The target is the CRISPR-associated endoribonuclease Cas2: MKNYNFAYVFYDIGDKESEVGKRRVTKVFKICKKYFLHHQKSVFKGEITPANFIKFESEIKKVTDKNLDTITILRLFRQTDVKEIIIGENDSDKIFL

The starting antibody Fv, numbered sequentially along each chain: VH: QVQLQESGPGLVKPSETLSLTCTVSGFKDEDFAYHWVRQAPGKGLEWLGVIADEGTAAYNTPFTSRLTISVDTSKNQFSLKLSSVTAADTAVYYCARNDPSDNWHWGQGTLVTVSS VL: EIVLTQSPDFQSVTPKEKVTITCRASQSLSKYLHWYQQKPDQSPKLLIKHISTLMSGIPSRFSGSGSGTDFTLTINSLEAEDAATYYCQQNFQFPLTFGQGTKLEIK

This is the structural model for those sequences.
Amino acid sequence: MKNYNFAYVFYDIGDKESEVGKRRVTKVFKICKKYFLHHQKSVFKGEITPANFIKFESEIKKVTDKNLDTITILRLFRQTDVKEIIIGENDSDKIFL
Amino acid sequence: QVQLQESGPGLVKPSETLSLTCTVSGFKDEDFAYHWVRQAPGKGLEWLGVIADEGTAAYNTPFTSRLTISVDTSKNQFSLKLSSVTAADTAVYYCARNDPSDNWHWGQGTLVTVSS
Amino acid sequence: EIVLTQSPDFQSVTPKEKVTITCRASQSLSKYLHWYQQKPDQSPKLLIKHISTLMSGIPSRFSGSGSGTDFTLTINSLEAEDAATYYCQQNFQFPLTFGQGTKLEIK
């Protein structure tokens, strides 16, 4: 049983201009904030337990559209498995949907 | 506020399947991870597995061939089936759940005895 | 699998004394170490989550500390109602594991 305790989450929600698309954007953002830290735009990251990851994945699947949305999750054993470099200002507290 | 209650037969014959249900009541606006944990008489706590609402499960390694955890969201229930039981499976069985902030809630437990 | 080893296995203690229970993990847990109290014929009761966060309704005589692999539950002035078995538990990795337990009795 492999345990990945860190993740980056990238999402791209289709049909963002419609009311249905706007609702999916809002729901995905709220779910991501529940489990991860907002990094930038539509990118979240953080430490996560395996049980919380199972729950996170379940919640995301319930609110996204397989034909319109793309959710990419990079799972790592720990944060130090990557070297993160940030160039420029990070506005993680703003919604970048 | 949230309440979990285990139910099922208290006596199971060797080689048969142990079947339990956990009914969840109270505040239910959020998805949770749902766990089964057991405790043999006089012994410590042993985690059996977890399930999320849509049915994704993970099992402790010794149980992967015998254990099935399932969920019925329409009834607010999740269940355990443990096949081919022996006397070693005699225990108090607890259901539990945690939220993303690790607030844990436990049922009261139900004793299951495996005996002829 | 992460093994949690508690010490001591058993302790007989005089009321009003300070009690210390340790939990050592076979690898780092980050913050995901919790403490439970279990009285006979009862379910486990969460006392402390994330090493040191005292749960609502738990008396302030209970505290938790530690980091990495070494963790401590402290009862600053033992009361008779604290006679129970205490478990540490980790949910950092699957399988979730518990310490073997520490039984406290009143002298």

All effects on binding are estimated from computed structures, and none has been tested experimentally.

## Mutant 1

VH A52→G, VH E54→Y and VL F92→H go in together. VH A52 rests against target I54 and K55, VH E54 against target S58, and VL F92 against target N5. As far as predicted binding goes, the set is detrimental. The tyrosine reaches target S58, K61 and K62 and the histidine holds target N5, but the glycine gives up its packing. That loss may contribute, though it is not tested separately.

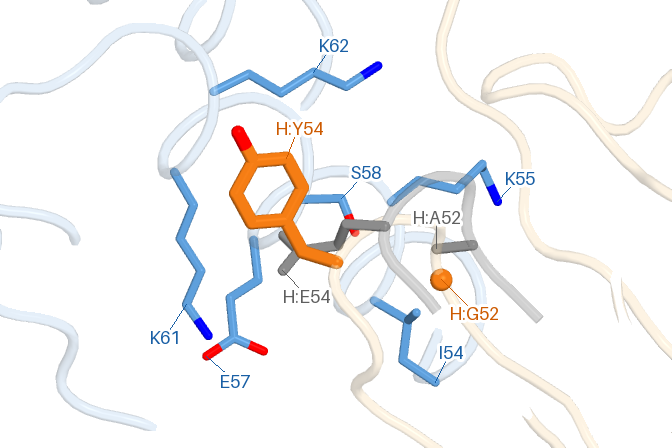
VH E54→Y and A52→G near target I54, K55, S58 and K62, with old side chains gray, new ones orange and target residues blue. These views use one predicted model apiece and draw its polar contacts as dashes; the discussion ignores those that don't recur across predictions.

## Mutant 2

The starting Fv remains the template, the best design so far. VL F92→L replaces a residue that meets target N5 through packing and a backbone hydrogen bond. The model estimates diminished binding. Both contacts survive, and VH N98 gains a hydrogen bond to target N52, so the contacts do not explain the drop.

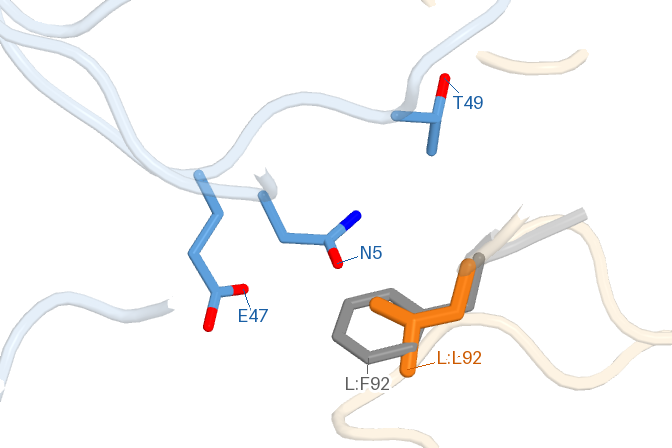
VL F92→L beside target N5, E47 and T49.

## Mutant 3

VH A33→L comes with VH T56→S. The alanine only grazes target A51, while the threonine lies against target I54. This mutant is predicted to bind better and becomes the template. Leucine packs against target A51 and K55, although VH S56 and A52 ease off target I54. The larger side chain plausibly fills spare room, but the two mutations cannot be credited separately.

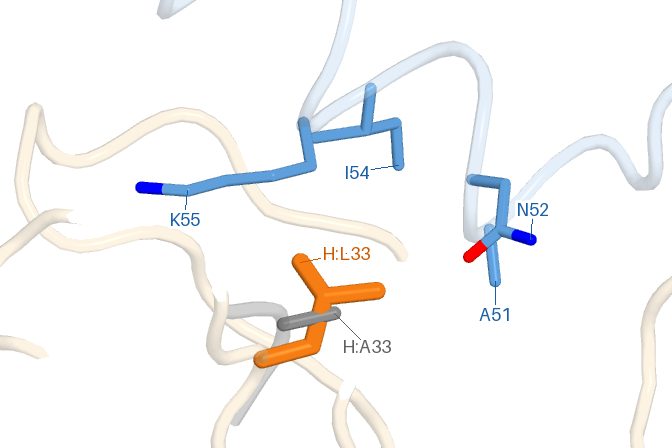
VH A33→L beside target A51, N52, I54 and K55.

## Mutant 4

VH E54→Q removes a charge next to target S58. For modeled binding, it is neutral, and the template stays. Glutamine touches target S58 and K62, suggesting that the charge is dispensable here.

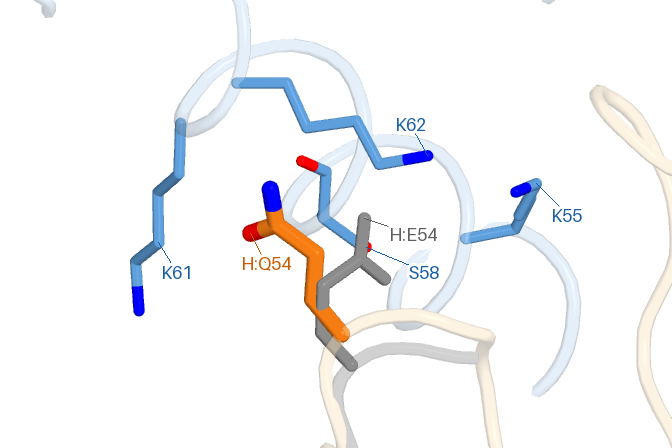
VH E54→Q near target S58, K61 and K62.

## Mutant 5

VL Y32→W is paired with VL F94→G. The tyrosine contacts target E47 and T49, and the phenylalanine sits among target M1, P50, A51 and I54. Estimated binding falls sharply. Tryptophan still touches target T49 and hydrogen-bonds to E47, but glycine retains only a backbone bond to target N3. VH P100 also loses its bond to target N52. Uncovering the hydrophobic patch is the likeliest cause, though the tryptophan may share the blame.

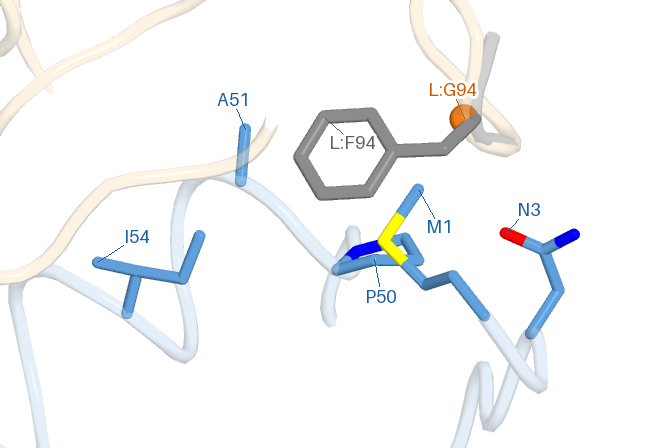
VL F94→G with target M1, N3, P50, A51 and I54.

## Mutant 6

This one combines VH L33→I, VL F92→V and VL Q93→P. The leucine contacts target A51 and K55, the phenylalanine target N5 and E47, and the glutamine target N3 and N5. The interface is predicted to bind far worse. Isoleucine adds target I54, and hydrogen bonds appear elsewhere, but valine loses the ring's packing and proline cannot replace the glutamine's hydrogen bond to target N5. The VL losses probably outweigh the gains.

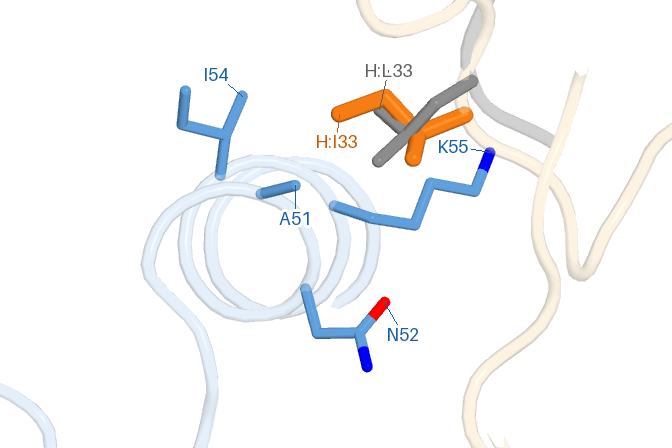
VH L33→I beside target A51, I54 and K55.

## Mutant 7

VL P95→F changes a proline that just brushes target M1. In terms of computed binding, it is detrimental. The phenylalanine finds no lasting contact, although VH P100 picks up target K34. Proline may help shape the loop that presents VL F94.

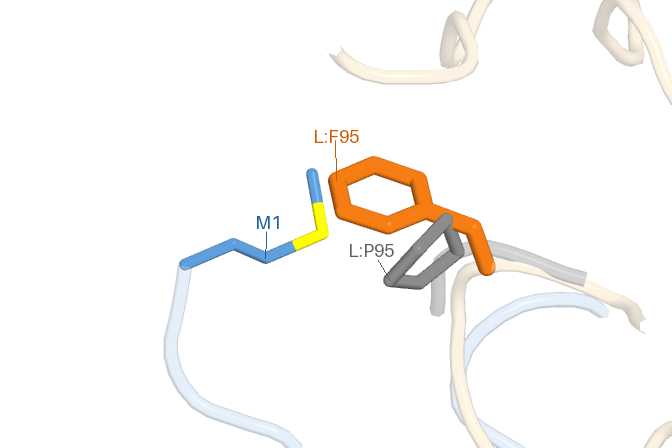
VL P95→F near target M1.

## Mutant 8

VH Y59→A removes a ring in marginal contact with target M1. The model estimates essentially unchanged binding, so the template stands. Alanine is just as peripheral, and the ring seems to contribute little.

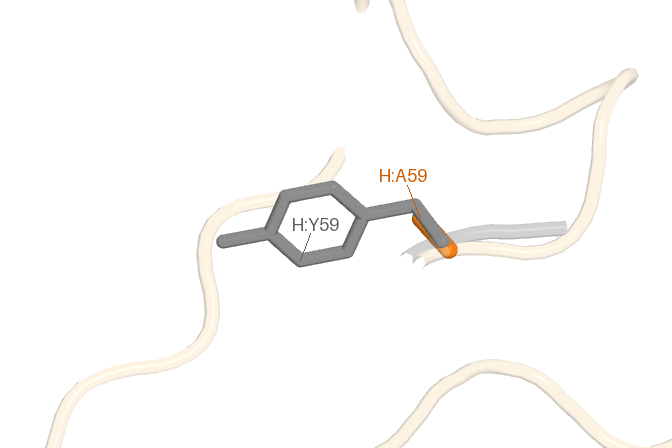
VH Y59→A, with no target residue close enough to draw.

## Mutant 9

VH A52→V enlarges a residue that now only skims target I54. The mutant is expected to bind better and takes over as the template. Valine packs against target I54 and K55, probably because its compact branch suits the isoleucine and the lysine's hydrocarbon stem.

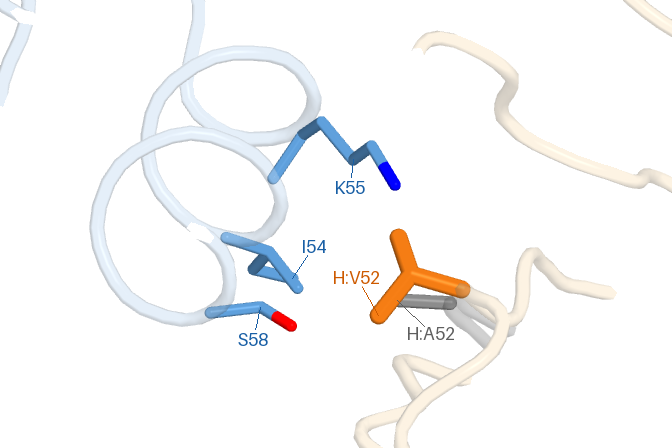
VH A52→V beside target I54, K55 and S58.

## Mutant 10

VL L96→I alters a residue with no consistent target contact. As far as predicted binding goes, it is neutral and is not kept. Isoleucine does not engage the target either, which likely explains the indifference.

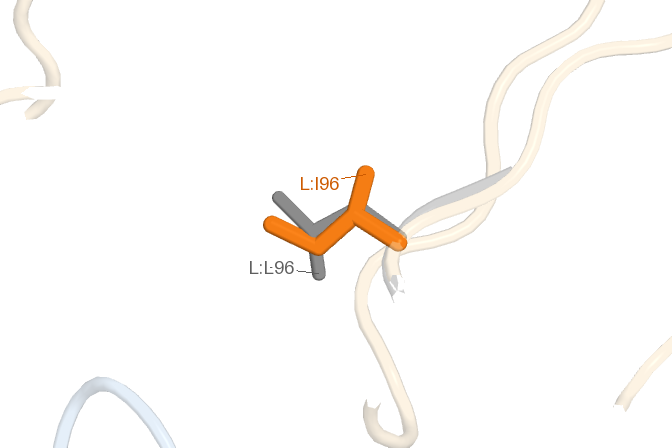
VL L96→I, with no target residue in drawing range.

## Mutant 11

VH D29→F, E54→D and Y59→L arrive together. VH D29 has no stable contact, VH E54 now only grazes target S58 and K62, and VH Y59 brushes target M1. The model estimates a boost in binding, and all three enter the template.

Only the new aspartate gains a direct contact, a hydrogen bond to target S58. Elsewhere, VH D31 no longer sits near the like charge of target E59, while salt bridges from VH D31 to target K34 and VH D53 to target K55 disappear. The new bond and reduced repulsion could explain the gain, but no mutation is isolated.

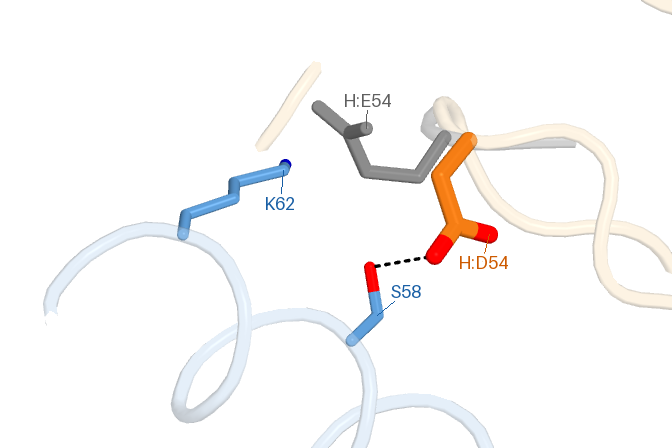
VH E54→D near target S58 and K62.

## Mutant 12

VH V52→W accompanies VH P100→Y. The valine lies against target I54 and K55; the proline touches target Y35 and bonds through its backbone to target N52. This mutant is predicted to bind much worse. Those contacts persist, with tryptophan adding target A51 and tyrosine target K34, so contacts alone give no explanation. The bulky rings may strain the fit.

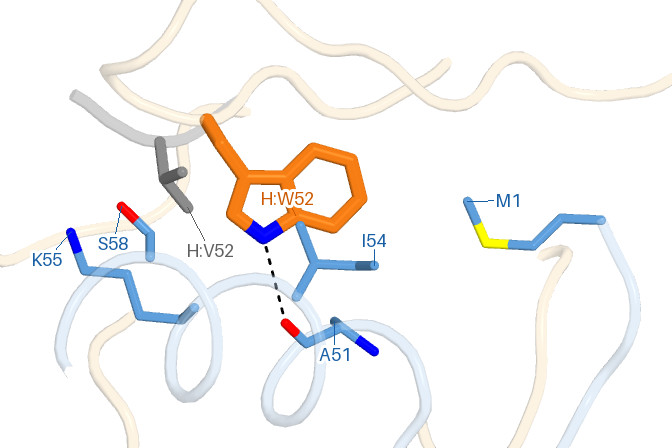
VH V52→W among target A51, I54, K55 and S58.

## Mutant 13

VH V52→K and VL F92→T replace the valine on target I54 and K55 and the ring on target N5 and E47. For computed binding, the pair is strongly detrimental. The model cannot place the antibody reliably, so the new contacts are unknown. Repulsion between the lysine and target K55 is one possibility.

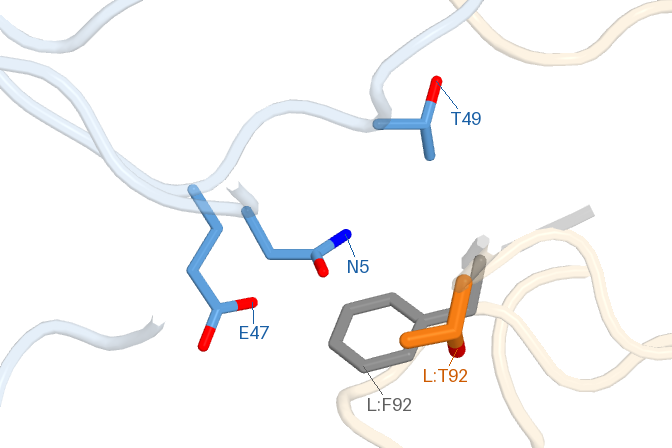
VL F92→T with target N5, E47 and T49.

## Mutant 14

VH V52→E puts an acid where valine meets target I54 and K55. Estimated binding drops steeply. Glutamate forms a salt bridge with target K55, as does VH D53, and hydrogen-bonds to target S58, but it no longer packs against target I54. These polar gains apparently cannot pay for lost hydrophobic contact and a partly buried charge.

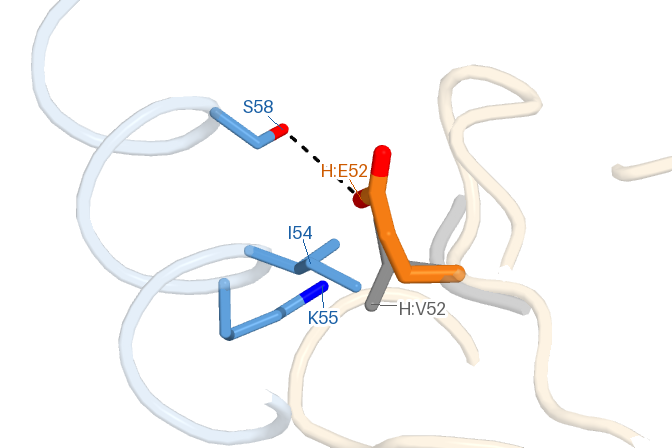
VH V52→E beside target I54, K55 and S58.

## Mutant 15

VH F32→Y, VH P100→I and VL F92→Y are combined. VH F32 skims target K55, VH P100 meets target Y35 and N52, and VL F92 contacts target N5 and E47. The modeled interface binds about the same, and the template is retained. Isoleucine adds packing with target K34 and N52, VH Y32 stays marginal, and VL Y92 keeps target N5 but loses E47. The changes may be individually mild or may cancel.

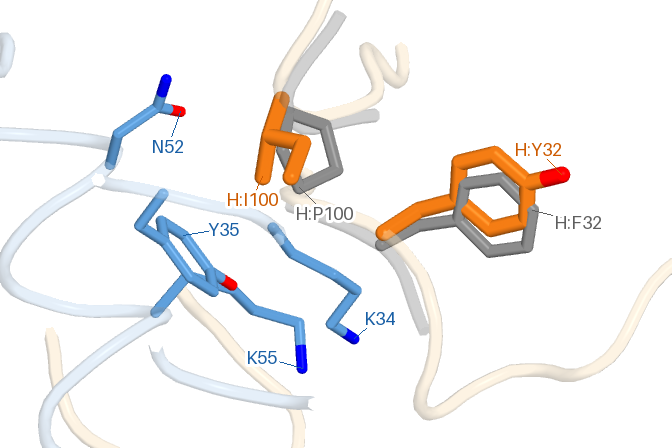
VH P100→I and F32→Y near target K34, Y35, N52 and K55.

## What Cas2 wants from a binder

Mutant 11 is best overall, with far better predicted binding than the start. It carries VH D29→F, A33→L, A52→V, E54→D, T56→S and Y59→L: VH: QVQLQESGPGLVKPSETLSLTCTVSGFKFEDFLYHWVRQAPGKGLEWLGVIVDDGSAALNTPFTSRLTISVDTSKNQFSLKLSSVTAADTAVYYCARNDPSDNWHWGQGTLVTVSS VL: EIVLTQSPDFQSVTPKEKVTITCRASQSLSKYLHWYQQKPDQSPKLLIKHISTLMSGIPSRFSGSGSGTDFTLTINSLEAEDAATYYCQQNFQFPLTFGQGTKLEIK

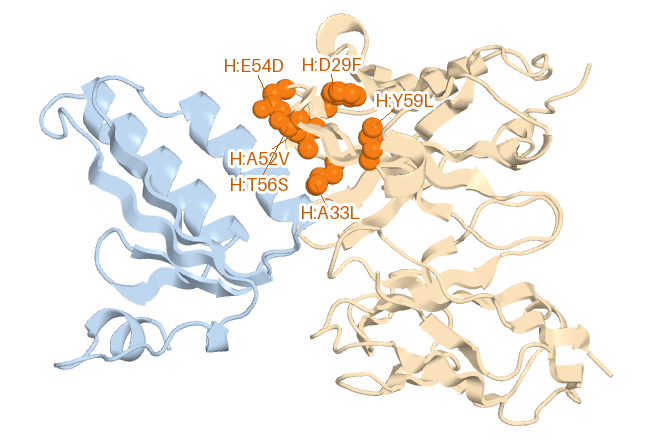
The final complex, with the target pale blue, the binder pale orange and side chains that differ from the start as orange spheres.

The predictions favor moderately sized aliphatic side chains against the target helix bearing A51, I54 and K55: valine at VH 52 and, less certainly, leucine at VH 33. Acids fit farther along that helix, where VH D53 pairs with target K62 and VH D54 bonds to target S58. VH 100 supplies a backbone bond to target N52.

On VL, they favor keeping the original loop: a phenylalanine-like ring at 92, Q93 bonding to target N5, F94 covering the hydrophobic patch, and P95. VL S30 and Y32 hold target E47, while VH 59 and VL 96 tolerate the substitutions tried.

The models argue against charge at VH 52, probably against glycine or great bulk there too, and against shrinking the VL 92 and 94 rings. Extra contacts alone do not ensure better predicted binding.